A proline set in a strand, its ring rigid and nonpolar, marks this site on the head-tail joining protein from Rhizorhabdus. The binder is an antibody Fv. All structures and effects on binding here are computed, not measured, and reflect how a model rates the interface.

Target sequence: MTDPFSFGIGVLFRDAASIPATFHAGGSGAGLPVRVIRSQPDQLVGFGDGDIVMATNLLDIQRSDIADPVTGDEVQLYLNDLRTVPGDRLRLAGQGRLDEEGLTWRCPAEPV

Starting Fv: VH: EVQLVESGGGLIQPGGSLRLSCVVSGFTLSDYVMSWIRQAPGKGLEWVSVIYDIDETHYADSVKGRFTISRDSSQNTLYLQMNSLRAEDTAVYYCARGPFVFDAWGQGTLVTVSS VL: DIQMTQSPSPLSASVGDRVTITCQASQDVKYGVNWYQQKPGKAPKLLIHDASYLFAGVPSRFSGSGSGTDFTFTISSLQPEDIATYYCQQDKSSPLTFGGGTKVEIK

HC and LC mark the binder's heavy and light chains, and residues with neither label are the target's. Numbering is sequential along each chain. Each design is built on and compared with the reference, the best so far.

## Design 1: HC 100

Q: What does HC F100Y do in CDR-H3 of the starting Fv, whose contacts are too uncertain to assign?

A: Predicted binding is reduced. The variant cannot be placed reliably either, so contacts offer no explanation.

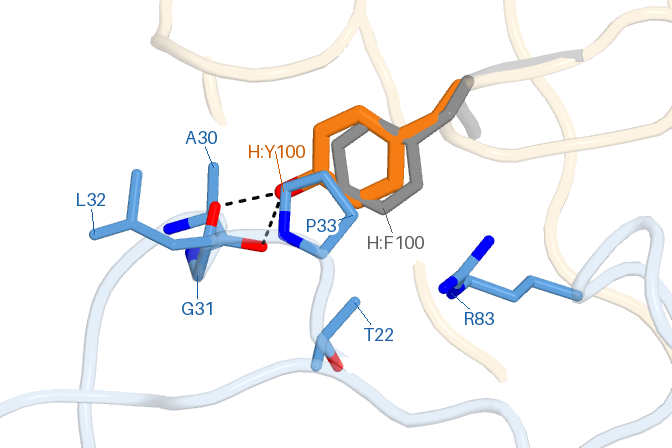
HC F100Y near T22, P33 and R83, with the old side chain gray, the new one orange and target residues blue. Dashes in these pictures mark polar contacts in a single prediction; the discussion ignores those that don't recur across predictions.

## Design 2: HC 103

Q: How does HC D103L fare, replacing a CDR-H3 aspartate with no known partner?

A: It is inferior by the score. Its placement remains uncertain, leaving the cause open.

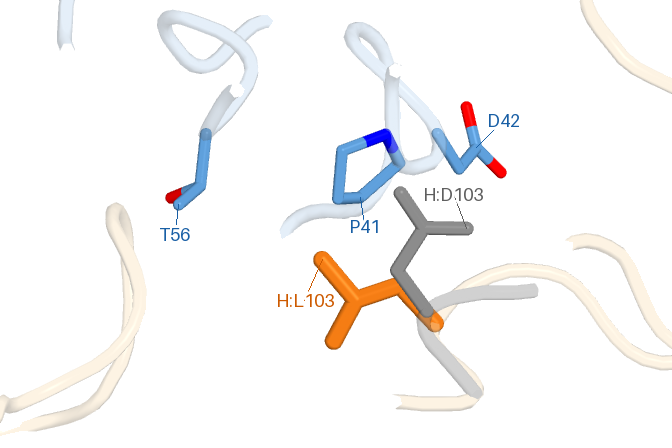
HC D103L near P41, D42 and T56, with the old binder overlaid on the new pose.

## Design 3: HC 58 and LC 32

Q: What follows from HC H58Y/LC G32Y, at CDR-H2 and CDR-L1 positions without established contacts?

A: Predicted affinity increases, and this becomes the reference. The Fv now has a defined pose: HC Y58 lies against G29 and A30 and hydrogen-bonds to the G29 backbone, while LC Y32 rests on P33 and hydrogen-bonds to D65. Either tyrosine, or both, may anchor it.

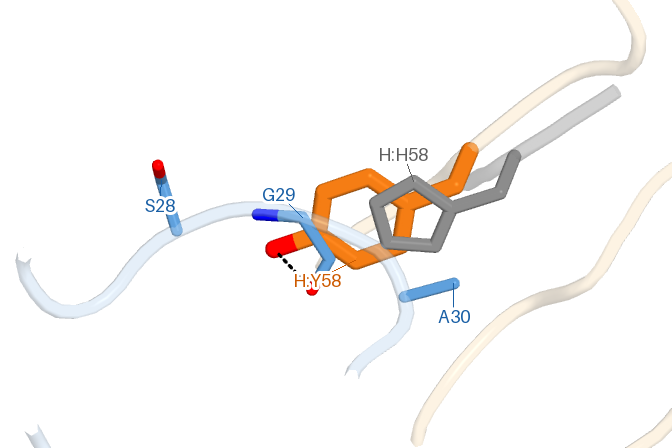
HC H58Y beside S28, G29 and A30.

## Design 4: HC 100

Q: With HC F100 now nestled against T22, P33 and R83, what does HC F100Y do?

A: Computed binding goes down sharply, and the pose becomes unreliable. Only a hydroxyl is added, so this spot probably lacks room or a polar partner for it.

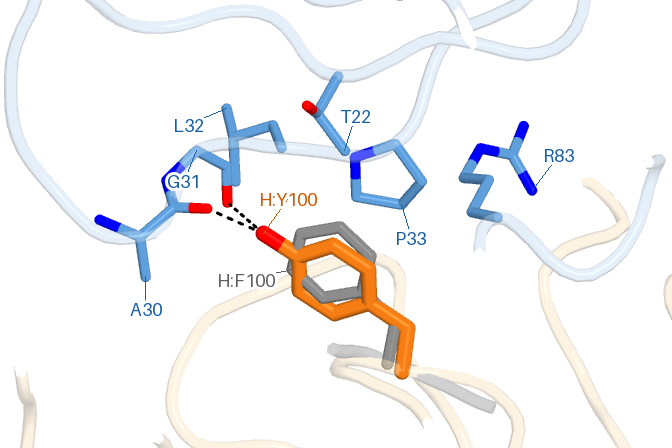
HC F100Y among T22, P33 and R83.

## Design 5: HC 97 and LC 32

Q: HC R97 in CDR-H3 touches T84, and LC Y32 engages P33 and D65. What comes of HC R97H/LC Y32I?

A: Predicted affinity decreases greatly, with no dependable placement. Branched isoleucine may be a poor substitute for a flat ring against proline, though the HC swap could also be responsible.

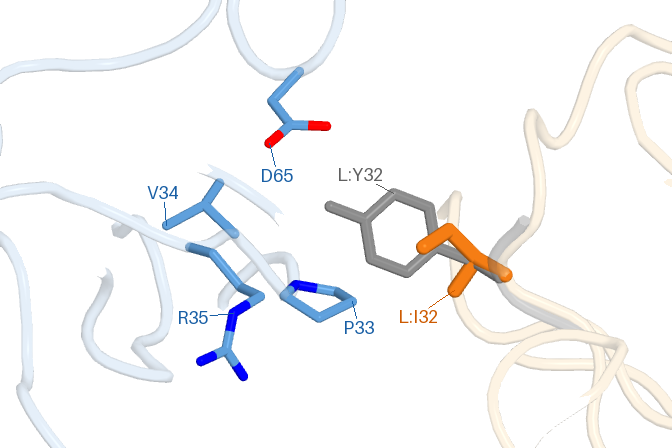
LC Y32I near P33, R35 and D65, with the variant overlaid on the earlier pose.

## Design 6: LC 31

Q: LC Y31 in CDR-L1 leans on the helix residue R14. What happens with LC Y31L?

A: The design is far inferior by the score, and the model cannot settle on a pose. Arginine often lies along aromatic faces, which leucine lacks, so that loss is a plausible cause.

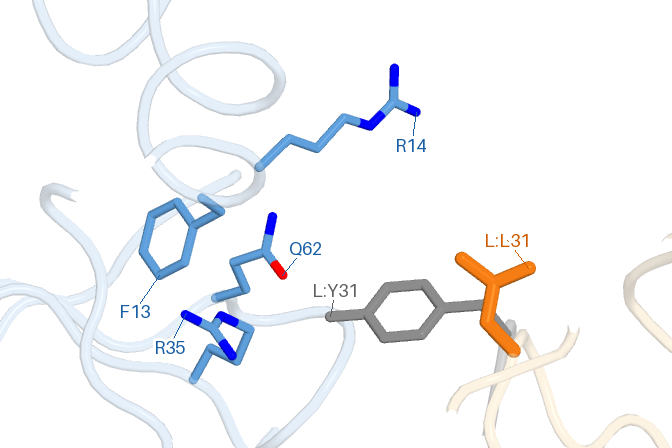
LC Y31L near F13, R14 and R35.

## Design 7: HC 53 and LC 30

Q: HC D53 in CDR-H2 touches P86, while LC K30 in CDR-L1 hydrogen-bonds to S64 and forms a salt bridge with D65. How does HC D53V/LC K30Y compare?

A: Predicted binding is much reduced, and no clear pose emerges. Tyrosine cannot replace lysine's charge opposite D65, a likely cost, although the valine may contribute.

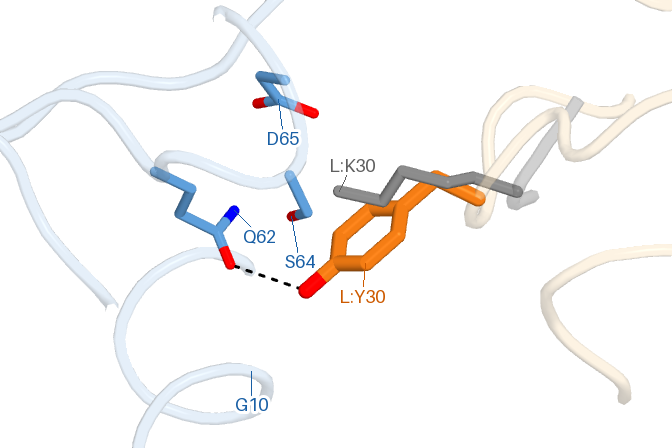
LC K30Y near Q62, S64 and D65.

## Design 8: LC 91

Q: LC D91 in CDR-L3 only grazes P33. What is the effect of LC D91F?

A: Computed binding goes up, and the swap is carried forward. LC F91 sits against P33, whose nonpolar ring probably suits a phenyl group better than a carboxylate.

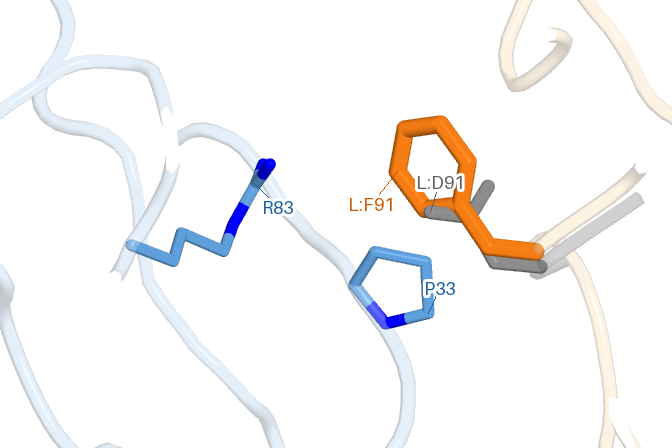
LC D91F beside P33 and R83.

## Design 9: HC 97 and LC 32

Q: HC R97 meets T84, and LC Y32 contacts P33 and D65. What about HC R97T/LC Y32F?

A: Predicted binding is essentially unchanged, so the reference stays. HC T97 just brushes T84. LC F32 keeps P33 but loses D65, and LC K30 loses its packing against S64. The ring at LC 32 seems to matter more than its hydroxyl, and arginine at HC 97 appears replaceable.

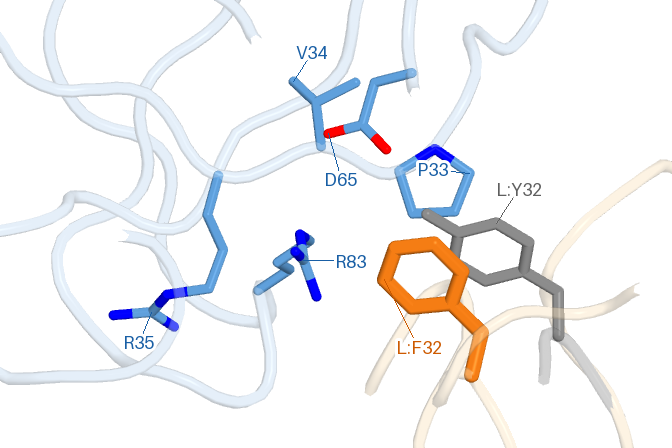
LC Y32F near P33, R35 and D65.

## Design 10: HC 33

Q: HC V33 in CDR-H1 touches P86 and shares a backbone-to-backbone hydrogen bond with T84. Where does HC V33G lead?

A: Predicted affinity decreases. Glycine holds no stable contact, and HC Y32 and HC D53 let go of V85 and P86, though some contacts form elsewhere. Valine probably steadies its loop against this stretch of the target.

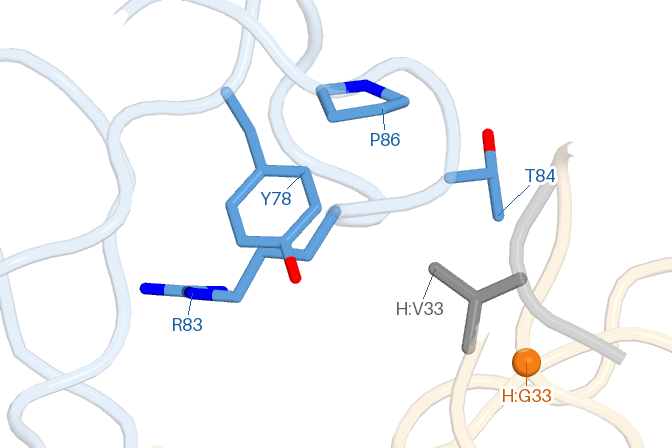
HC V33G near Y78, T84 and P86.

## Design 11: LC 52 and LC 92

Q: LC S52 in CDR-L2 has no lasting partner, and LC K92 in CDR-L3 skims L32, P33, S64 and D65. What does LC S52D/K92R change?

A: It is superior by the score and becomes the reference. LC D52 forms a salt bridge with R14, and LC R92 hydrogen-bonds to the D65 backbone. Together these apparently outweigh losing the LC K30 bond to Q62 and LC Y32 packing against D65.

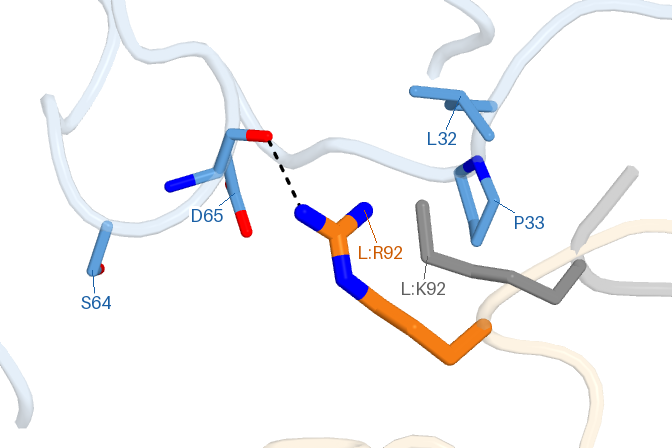
LC K92R near L32, P33, S64 and D65.

## Design 12: HC 98 and HC 100

Q: In CDR-H3, HC G98 scarcely reaches T84, and HC F100 contacts T22, P33 and R83. How does HC G98Q/F100Y turn out?

A: Computed binding goes down steeply, leaving the pose in doubt. The tyrosine alone does this in design 4, so the glutamine's effect cannot be judged.

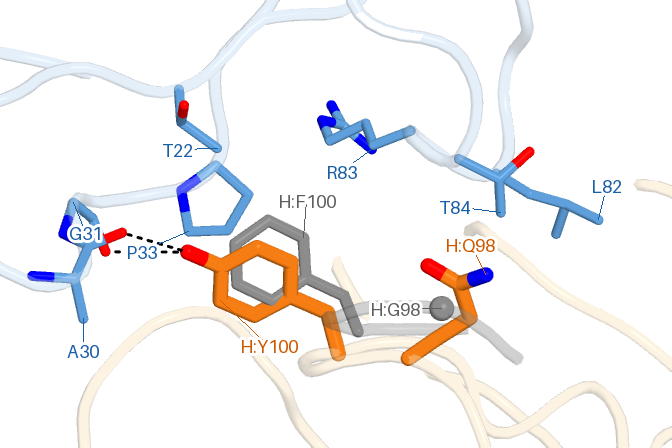
HC G98Q/F100Y near T22, P33, R83 and T84.

## Design 13: LC 32 and LC 53

Q: LC Y32 covers P33 and hydrogen-bonds to its backbone and to D65, while LC Y53 in CDR-L2 touches R14 and bonds to its backbone. What results from LC Y32G/Y53F?

A: Predicted binding is reduced. LC G32 loses its hold, LC F53 touches R14 without the hydrogen bond, and LC R92 trades its D65 backbone bond for a salt bridge. Uncovering P33 is a likely cause, but is not isolated.

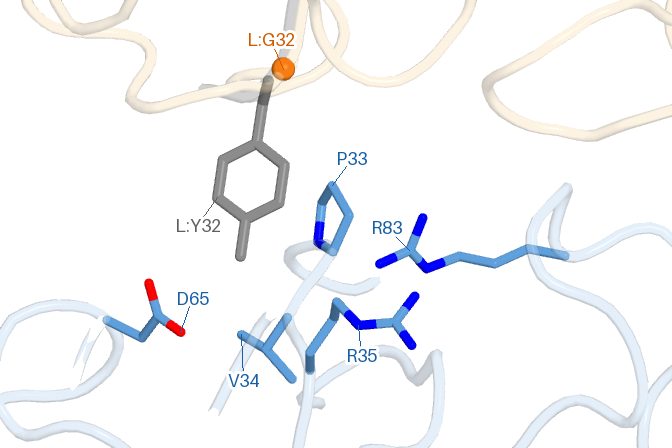
LC Y32G near P33, R35 and D65.

## Design 14: HC 103 and LC 31

Q: HC D103 lies against L82, and LC Y31 against R14. What does HC D103G/LC Y31M bring?

A: The pair is inferior by the score. LC M31 still reaches R14, but HC G103 hardly meets L82. Thinner packing there, the missing aromatic face, or both may account for it.

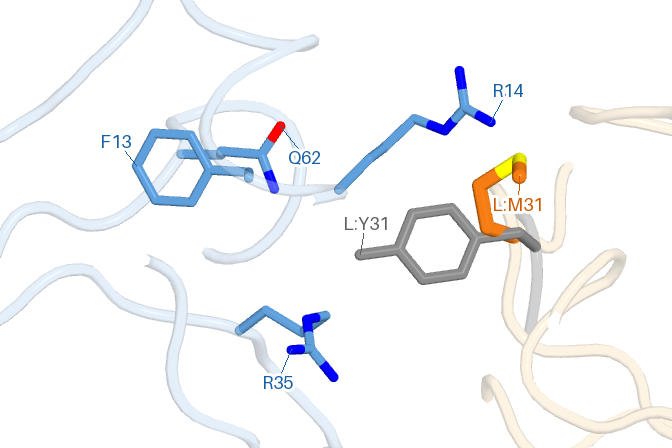
LC Y31M near F13, R14 and R35.

## Design 15: HC 32 and LC 30

Q: HC Y32 in CDR-H1 contacts T84 and V85, and LC K30 pairs with S64 and D65. How does HC Y32F/LC K30G perform?

A: Predicted affinity decreases. HC F32 keeps only T84, LC G30 has no stable partner, and other HC contacts with P86 and R83 lapse. The lost salt bridge may matter, as in design 7, but again a second swap clouds the cause.

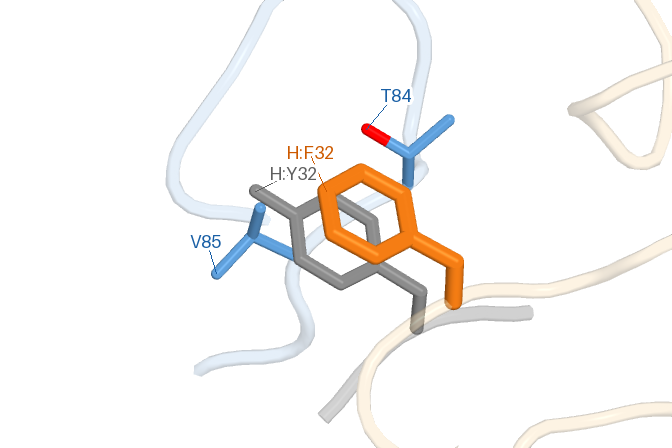
HC Y32F beside T84 and V85.

## Design 16: LC 94

Q: LC S94 in CDR-L3 makes no consistent contact. What does LC S94Y do?

A: Predicted binding is improved, and the swap joins the reference. LC Y94 reaches A30, and HC Y52 now rests against that alanine too. The larger ring probably helps enclose this small loop residue.

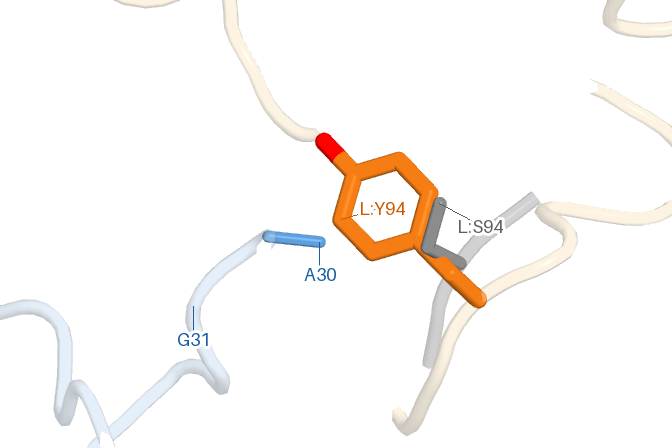
LC S94Y beside A30 and G31.

## Design 17: HC 52 and LC 53

Q: HC Y52 in CDR-H2 touches A30 and bonds to its backbone, while LC Y53 bonds to the R14 backbone. What is the result of HC Y52W/LC Y53K?

A: Computed binding stays about level, and the reference stands. HC W52 keeps the A30 bond and spreads onto T22, H24 and G31, while LC K53 puts a positive charge near R14. Added packing and repulsion may cancel.

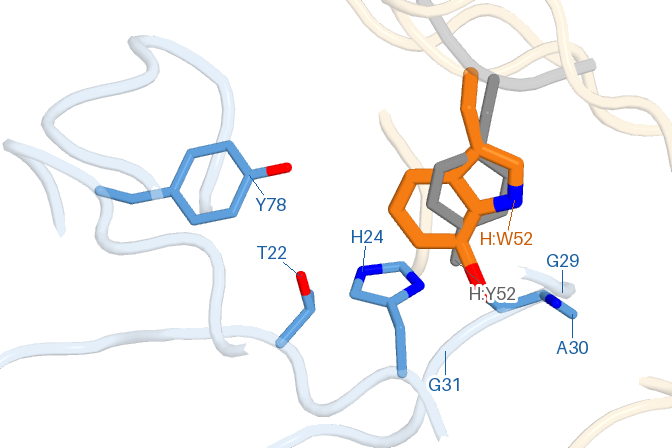
HC Y52W near T22, H24, A30 and G31.

## What the predictions favor

Design 16 is best overall, far superior to the start by the score and with a confidently predicted interface. It carries HC H58Y and LC G32Y/S52D/D91F/K92R/S94Y.

Final Fv: VH: EVQLVESGGGLIQPGGSLRLSCVVSGFTLSDYVMSWIRQAPGKGLEWVSVIYDIDETYYADSVKGRFTISRDSSQNTLYLQMNSLRAEDTAVYYCARGPFVFDAWGQGTLVTVSS VL: DIQMTQSPSPLSASVGDRVTITCQASQDVKYYVNWYQQKPGKAPKLLIHDADYLFAGVPSRFSGSGSGTDFTFTISSLQPEDIATYYCQQFRSYPLTFGGGTKVEIK

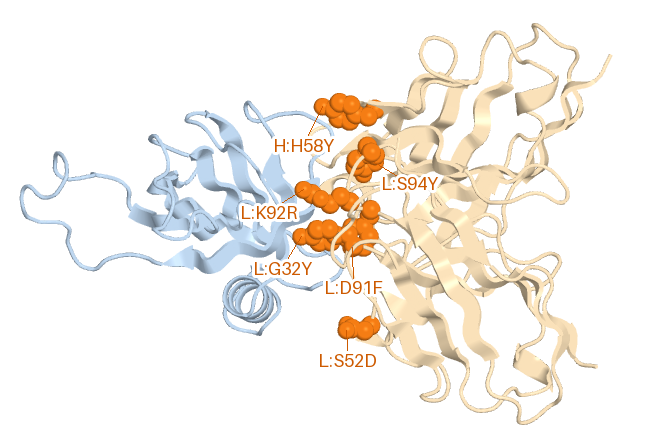
The whole final complex, with the target pale blue, the binder pale orange and side chains that differ from the start as orange spheres.

The predictions favor aromatic rings around P33: phenylalanine at HC 100 and LC 91, and tyrosine or probably phenylalanine at LC 32. The loop holding G29 and A30 suits aromatics at HC 52, HC 58 and LC 94, the first two also hydrogen-bonding to its backbone. HC V33 appears to support contact with T84 and P86, while HC V101, HC D103, LC H49 and LC F55 surround L82.

Charged target residues appear to prefer complementary partners: LC K30 and LC R92 at D65, and LC D52 at R14, alongside the ring of LC Y31. The evidence for these charges comes only from paired swaps.

The clearest things to avoid are tyrosine at HC 100, leucine at LC 31 and glycine at HC 33. Less directly, the predictions also argue against removing the ring at LC 32 or the positive charge at LC 30.